Biochemist: The target is a universal stress protein from Oxalobacteraceae: MFDTILWPVDGSPRSFEPMAAVINLAQLSRATVVVLSIAEPRLYRAADAETLASGDIVELAHLNTAKHDVSAIRRAVQAAGVACEDMVALSASPSAEIVNVARRRGCDLIVMATRGKLGLIESLLSPSCTQEVVAASPVPVLIIP

The starting design is a 63-residue minibinder: MKFNLELYIWYKGELIVRLSFKSNPPSFRKFIEVVKALIKILSEKSKDDDLVYIRIDFNPVED

Computed backbone of the complex, before any changes:
Amino acid sequence: MFDTILWPVDGSPRSFEPMAAVINLAQLSRATVVVLSIAEPRLYRAADAETLASGDIVELAHLNTAKHDVSAIRRAVQAAGVACEDMVALSASPSAEIVNVARRRGCDLIVMATRGKLGLIESLLSPSCTQEVVAASPVPVLIIP
Amino acid sequence: MKFNLELYIWYKGELIVRLSFKSNPPSFRKFIEVVKALIKILSEKSKDDDLVYIRIDFNPVED
């Protein structure tokens, strides 16, 4: 029996597709779901103050959007009778952060969607991110294509 | 000794899940518990004449 399921999302519609599987698994196991959104920091390393100020505003907007997204997911999962917590993290390496959260929170299972070859943009759904999580994960990784 | 444990489920010709885990012997139970839950969910979803293909791979890895 597994007790804690980590579900990383990136705000894209495809990252939410595993919801039914996550809910069903958590209901069967009476597990808590941790929904994790990872916001990537902007690489605003230009030295001027205008660039830095814009970077801070954009990062705050990304974090607020991520927080809104995971809160909506948490409420939907809770409405299905499943204990759920949400998290937002800021990391330049989504795969490393997913593995670190799984360790820190004692997660037993990671569930994530992945894009096929059509998703060439770097994201949590990318095949490279998924492969990195699988390679480094301390727990089983369930991938929803 | 570690193993690469992989489970694939095709339902109606589409790959619907891949479960992956690098295990040593004490951790094999976690992988199997997830497999059992997935099979139960699949059995509740499927009809008798639906095509289902399940593959499990155990591959040893270097120490």

How does it sit on the target?

Structural biologist: All the structures and binding effects we discuss are computed predictions, not measurements. The binder's second strand pairs with a target strand, making backbone hydrogen bonds from R18 to target I143 and from S20 to target V141. Binder V17 and L19 rest against target L142. The binder's first helix lies alongside, where V34, A37, L38 and I41 cover a mostly nonpolar surface that includes target F2, L25, L28, L109 and L142.

Biochemist: What does K30->Y do in that helix?

Structural biologist: It is predicted to be strongly deleterious. The lysine forms a salt bridge with target D108 and lies against P140, whereas the tyrosine candidate cannot be placed reliably. Losing the charge or the long, flexible chain may be responsible.

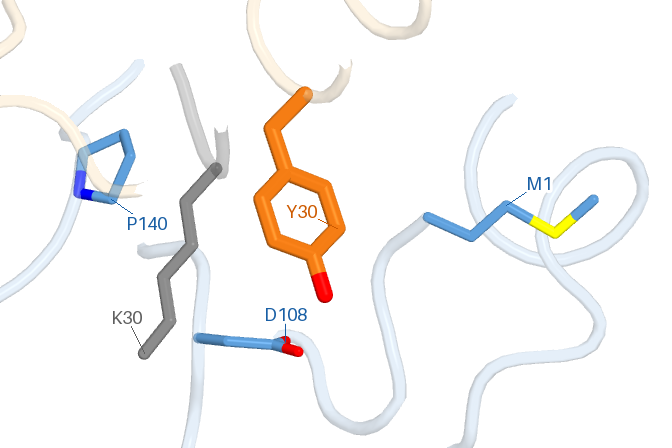
K30->Y near target M1, D108 and P140, with the old side chain gray, the new one orange and target residues blue. These views use one predicted model apiece and draw its polar contacts as dashes; the text goes by what most predictions agree on, which may be fewer bonds.

Biochemist: And K22->I, on the binder's second strand?

Structural biologist: That is predicted to boost binding. The lysine only grazes target A135, while isoleucine settles against V134, plausibly a better match for its branched hydrocarbon. Binder F21 also gains target P138 and binder V34 gains P140, though binder E33 stops packing against M1. This candidate becomes the current lead.

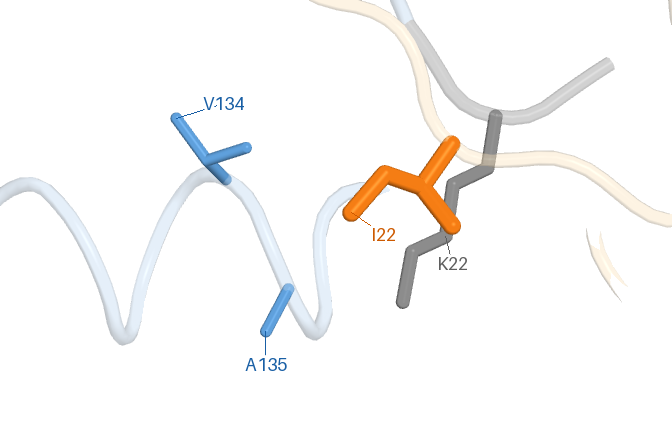
K22->I beside target V134 and A135.

Biochemist: How does L15->K compare with that?

Structural biologist: It is inferior by the score. Leucine covers P145, the target's terminal residue, which lysine hardly reaches. Binder E33 regains its contact with target M1, but that apparently cannot make up for uncovering the nonpolar proline ring.

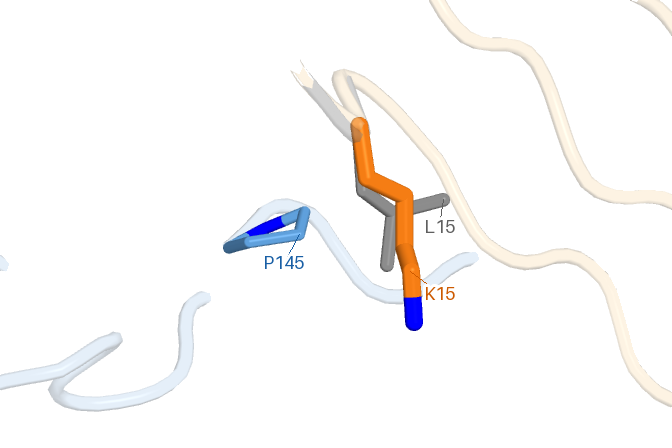
L15->K next to target P145.

Biochemist: What about S20->A?

Structural biologist: The edit is predicted to be neutral. Both residues touch target V134 and hydrogen-bond to V141 through the backbone, which requires no hydroxyl. The current lead keeps serine.

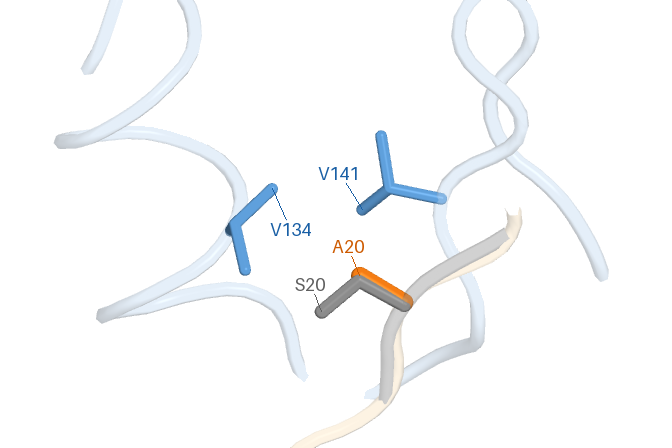
S20->A with target V134 and V141.

Biochemist: What happens with V17->M, on the same strand?

Structural biologist: It is predicted to be highly beneficial. Valine contacts target L142, and methionine keeps that contact while extending to I144. Its longer, flexible side chain probably suits the span between these hydrophobic residues. Binder L38 also picks up target L25. The current lead now carries K22->I + V17->M.

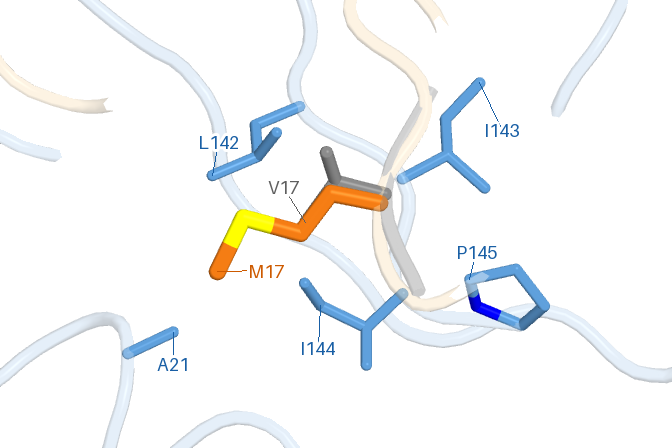
V17->M among target A21, L142, I143, I144 and P145.

Biochemist: How does F21->W fare?

Structural biologist: It is far inferior by the score. Phenylalanine lies against the target loop at P138, V139 and P140. Tryptophan trades the P138 packing for a hydrogen bond to that residue's backbone. Meanwhile, binder M17 loses target I144, and binder K30 and V34 both lose P140. The larger ring seems to unsettle more packing than its hydrogen bond repays.

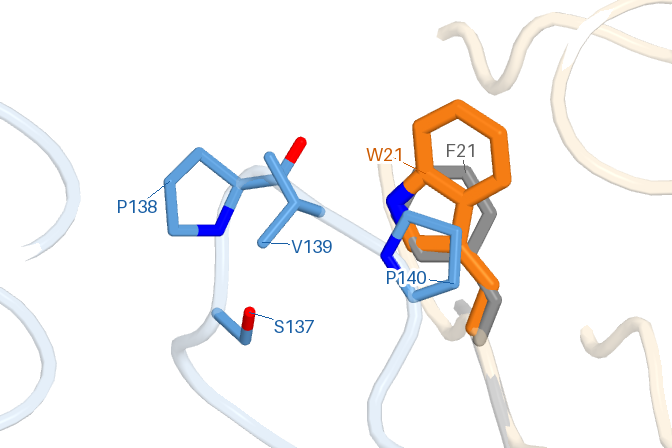
F21->W by target S137, P138, V139 and P140.

Biochemist: And S20->A, now that the binder has M17?

Structural biologist: Here it is predicted to diminish binding. Alanine again preserves the contact with target V134 and the backbone bond to V141, so the contacts don't explain the drop. An edit that is neutral in one background need not stay neutral in another.

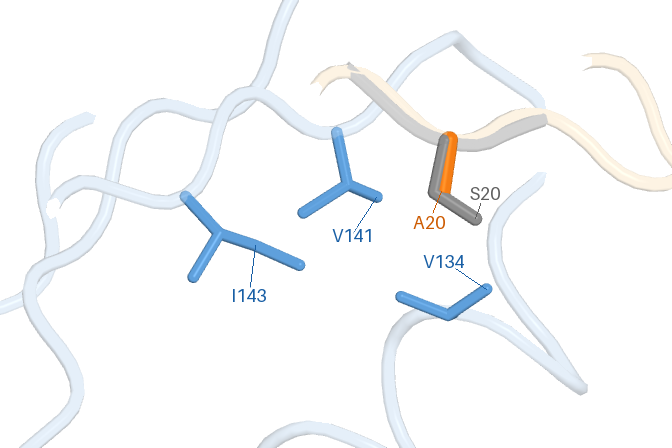
S20->A alongside target V134, V141 and I143.

Biochemist: Back on the binder's helix, what does E33->V do?

Structural biologist: It is predicted to diminish binding sharply. In the current lead, glutamate hydrogen-bonds to the backbone of target M1. With valine, no dependable arrangement of the complex emerges. Its side chain cannot make that bond and is less suited to helices, and either could contribute.

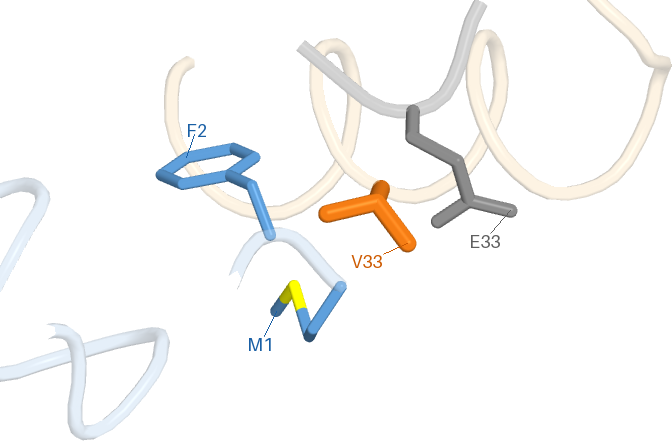
E33->V overlaid on the earlier design's pose, near target M1 and F2.

Biochemist: What about I41->F, farther along?

Structural biologist: That candidate is inferior by the score. Isoleucine nestles against N24, L25 and L28 on a target helix, but phenylalanine retains only N24. The rigid, flat ring presumably fits poorly against the two leucines despite being hydrophobic.

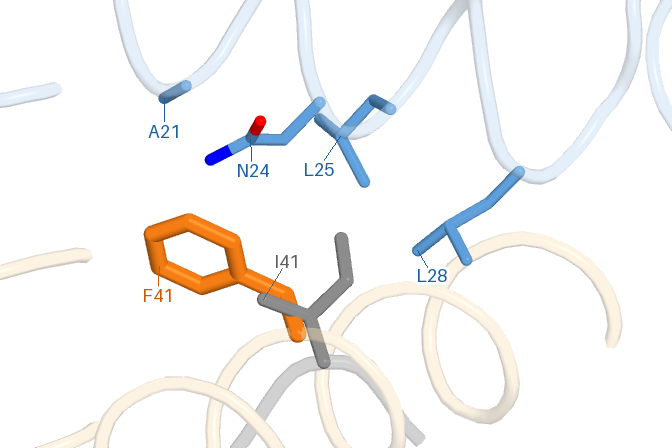
I41->F facing target A21, N24, L25 and L28.

Biochemist: How does R18->Q come out?

Structural biologist: It is about level by the score. Glutamine makes the same backbone hydrogen bond and packing contact with target I143 as arginine, suggesting that the charge matters little here. R18 stays in the current lead.

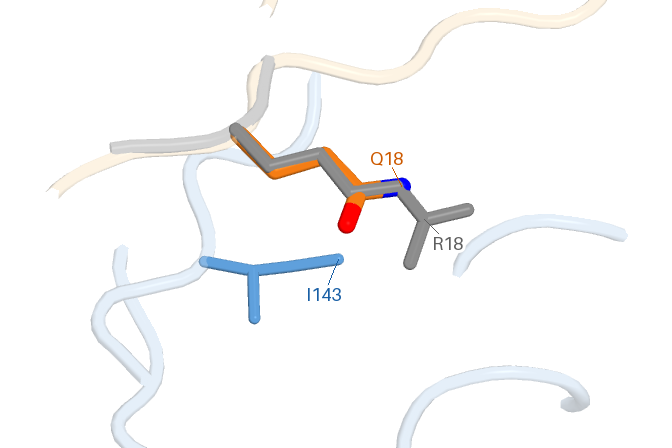
R18->Q beside target I143.

Biochemist: And L38->I?

Structural biologist: The edit is predicted to be deleterious. From the binder's helix, leucine bridges target L25 and L142, while isoleucine reaches only L142. Moving the branch closer to the backbone probably leaves the side chain unable to span both.

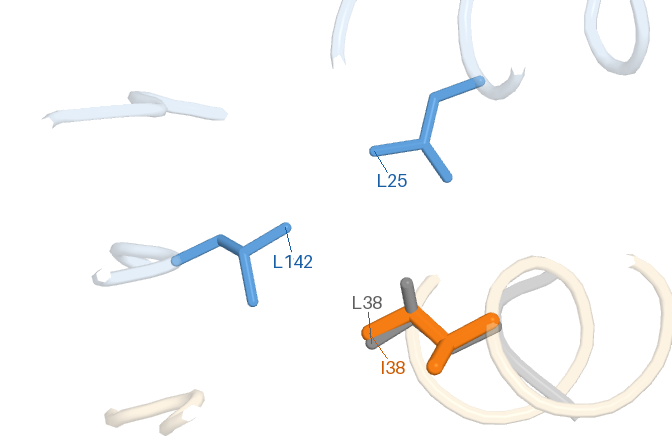
L38->I with target L25 and L142.

Biochemist: What does the neighboring edit A37->W do?

Structural biologist: It is predicted to be severely deleterious. Alanine's methyl group sits against target F2, and with tryptophan the binder's placement becomes uncertain. There is likely too little room between helix and target for an indole ring.

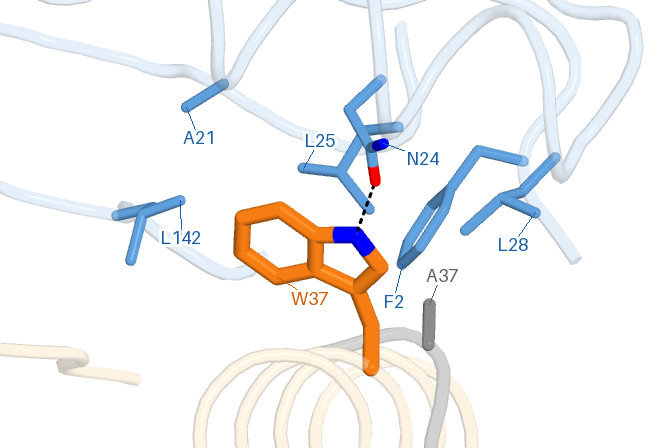
A37->W amid target F2, A21, N24, L25, L28 and L142.

Biochemist: What about S46->V, in a binder loop?

Structural biologist: It is inferior by the score. Neither residue touches the target consistently, yet binder M17 loses target I144. The effect may be indirect, through the loop's shape, but the contacts don't show how.

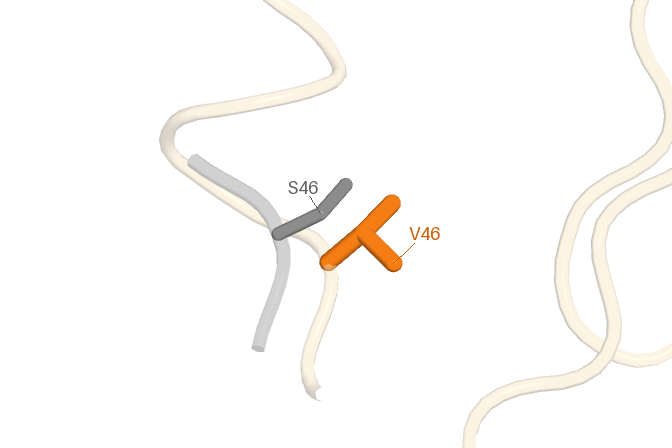
S46->V, with no target residue near enough to draw.

Biochemist: How does F31->L fare in the helix?

Structural biologist: It is predicted to diminish binding greatly. Phenylalanine only brushes target P140, yet the leucine candidate has no trustworthy bound position. So faint a contact hardly explains that, and the ring may instead support the binder's own fold.

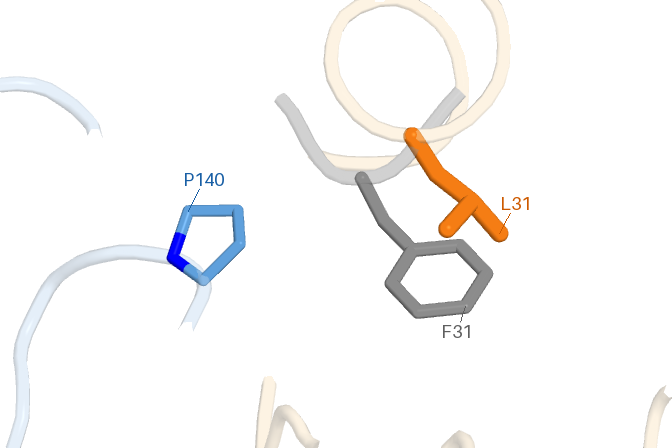
F31->L near target P140.

Biochemist: And V34->I?

Structural biologist: That is far inferior by the score. Valine fits among target F2, L109 and P140. Isoleucine keeps F2 and P140 but loses L109, and binder F21 comes away from target P138. The site appears so snug that an extra carbon shifts the surrounding packing.

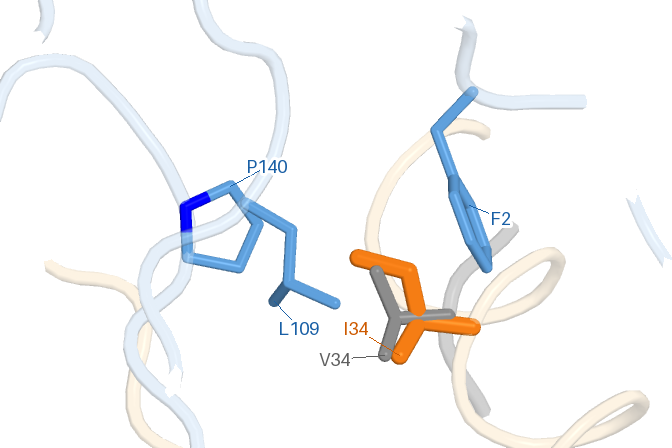
V34->I among target F2, L109 and P140.

Biochemist: What happens with K30->V?

Structural biologist: It is predicted to be strongly deleterious. Lysine rests against target P140, and valine, like tyrosine, leaves the binding mode unresolved. The current lead doesn't show the salt bridge to target D108, so that bond alone is unlikely to explain both outcomes. Lysine's long, flexible shape may matter too.

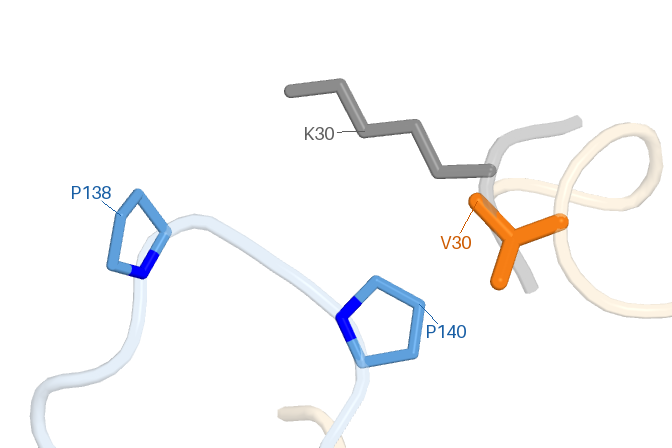
K30->V overlaid on the earlier design's pose, near target P138 and P140.

Biochemist: Which design is best overall?

Structural biologist: The one carrying V17->M + K22->I. It is far superior to the start by the score, and its interface is predicted with confidence. Its sequence is: MKFNLELYIWYKGELIMRLSFISNPPSFRKFIEVVKALIKILSEKSKDDDLVYIRIDFNPVED

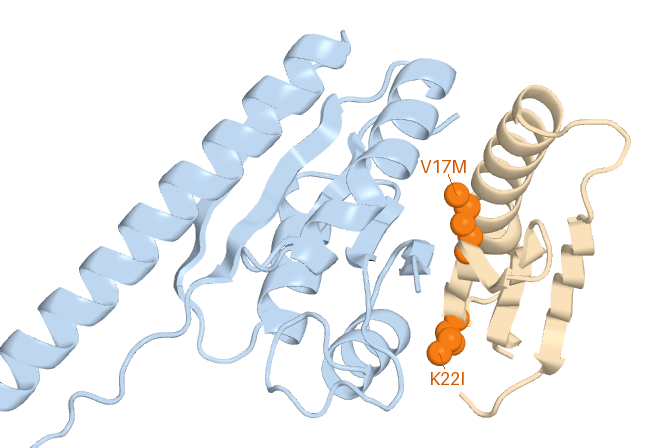
The whole final complex, with the target pale blue, the binder pale orange and the edited side chains M17 and I22 as orange spheres.

Biochemist: So what does this target want from a binder?

Structural biologist: The predictions favor a strand paired with target V141 and I143, surrounded by well-fitted hydrophobic side chains. On that binder strand, L15 covers target P145, a long, flexible M17 spans L142 and I144, L19 meets P140 and L142, F21 lies along the P138 to P140 loop, and a nonpolar I22 reaches V134. Binder position 18 accepts arginine or glutamine, while serine is the safer choice at 20.

On the binder's helix, they favor small residues, V34 and A37, against target F2, with L38 bridging target L25 and L142, and I41 meeting target L25 and L28. They also favor keeping binder K30, F31 and E33, along with S46 in the loop. They argue against lysine at binder position 15, extra bulk at 21, 34, 37 or 41, and altered branching at 38. Added hydrophobic surface appears to help where it reaches a new nonpolar partner while leaving the central packing intact.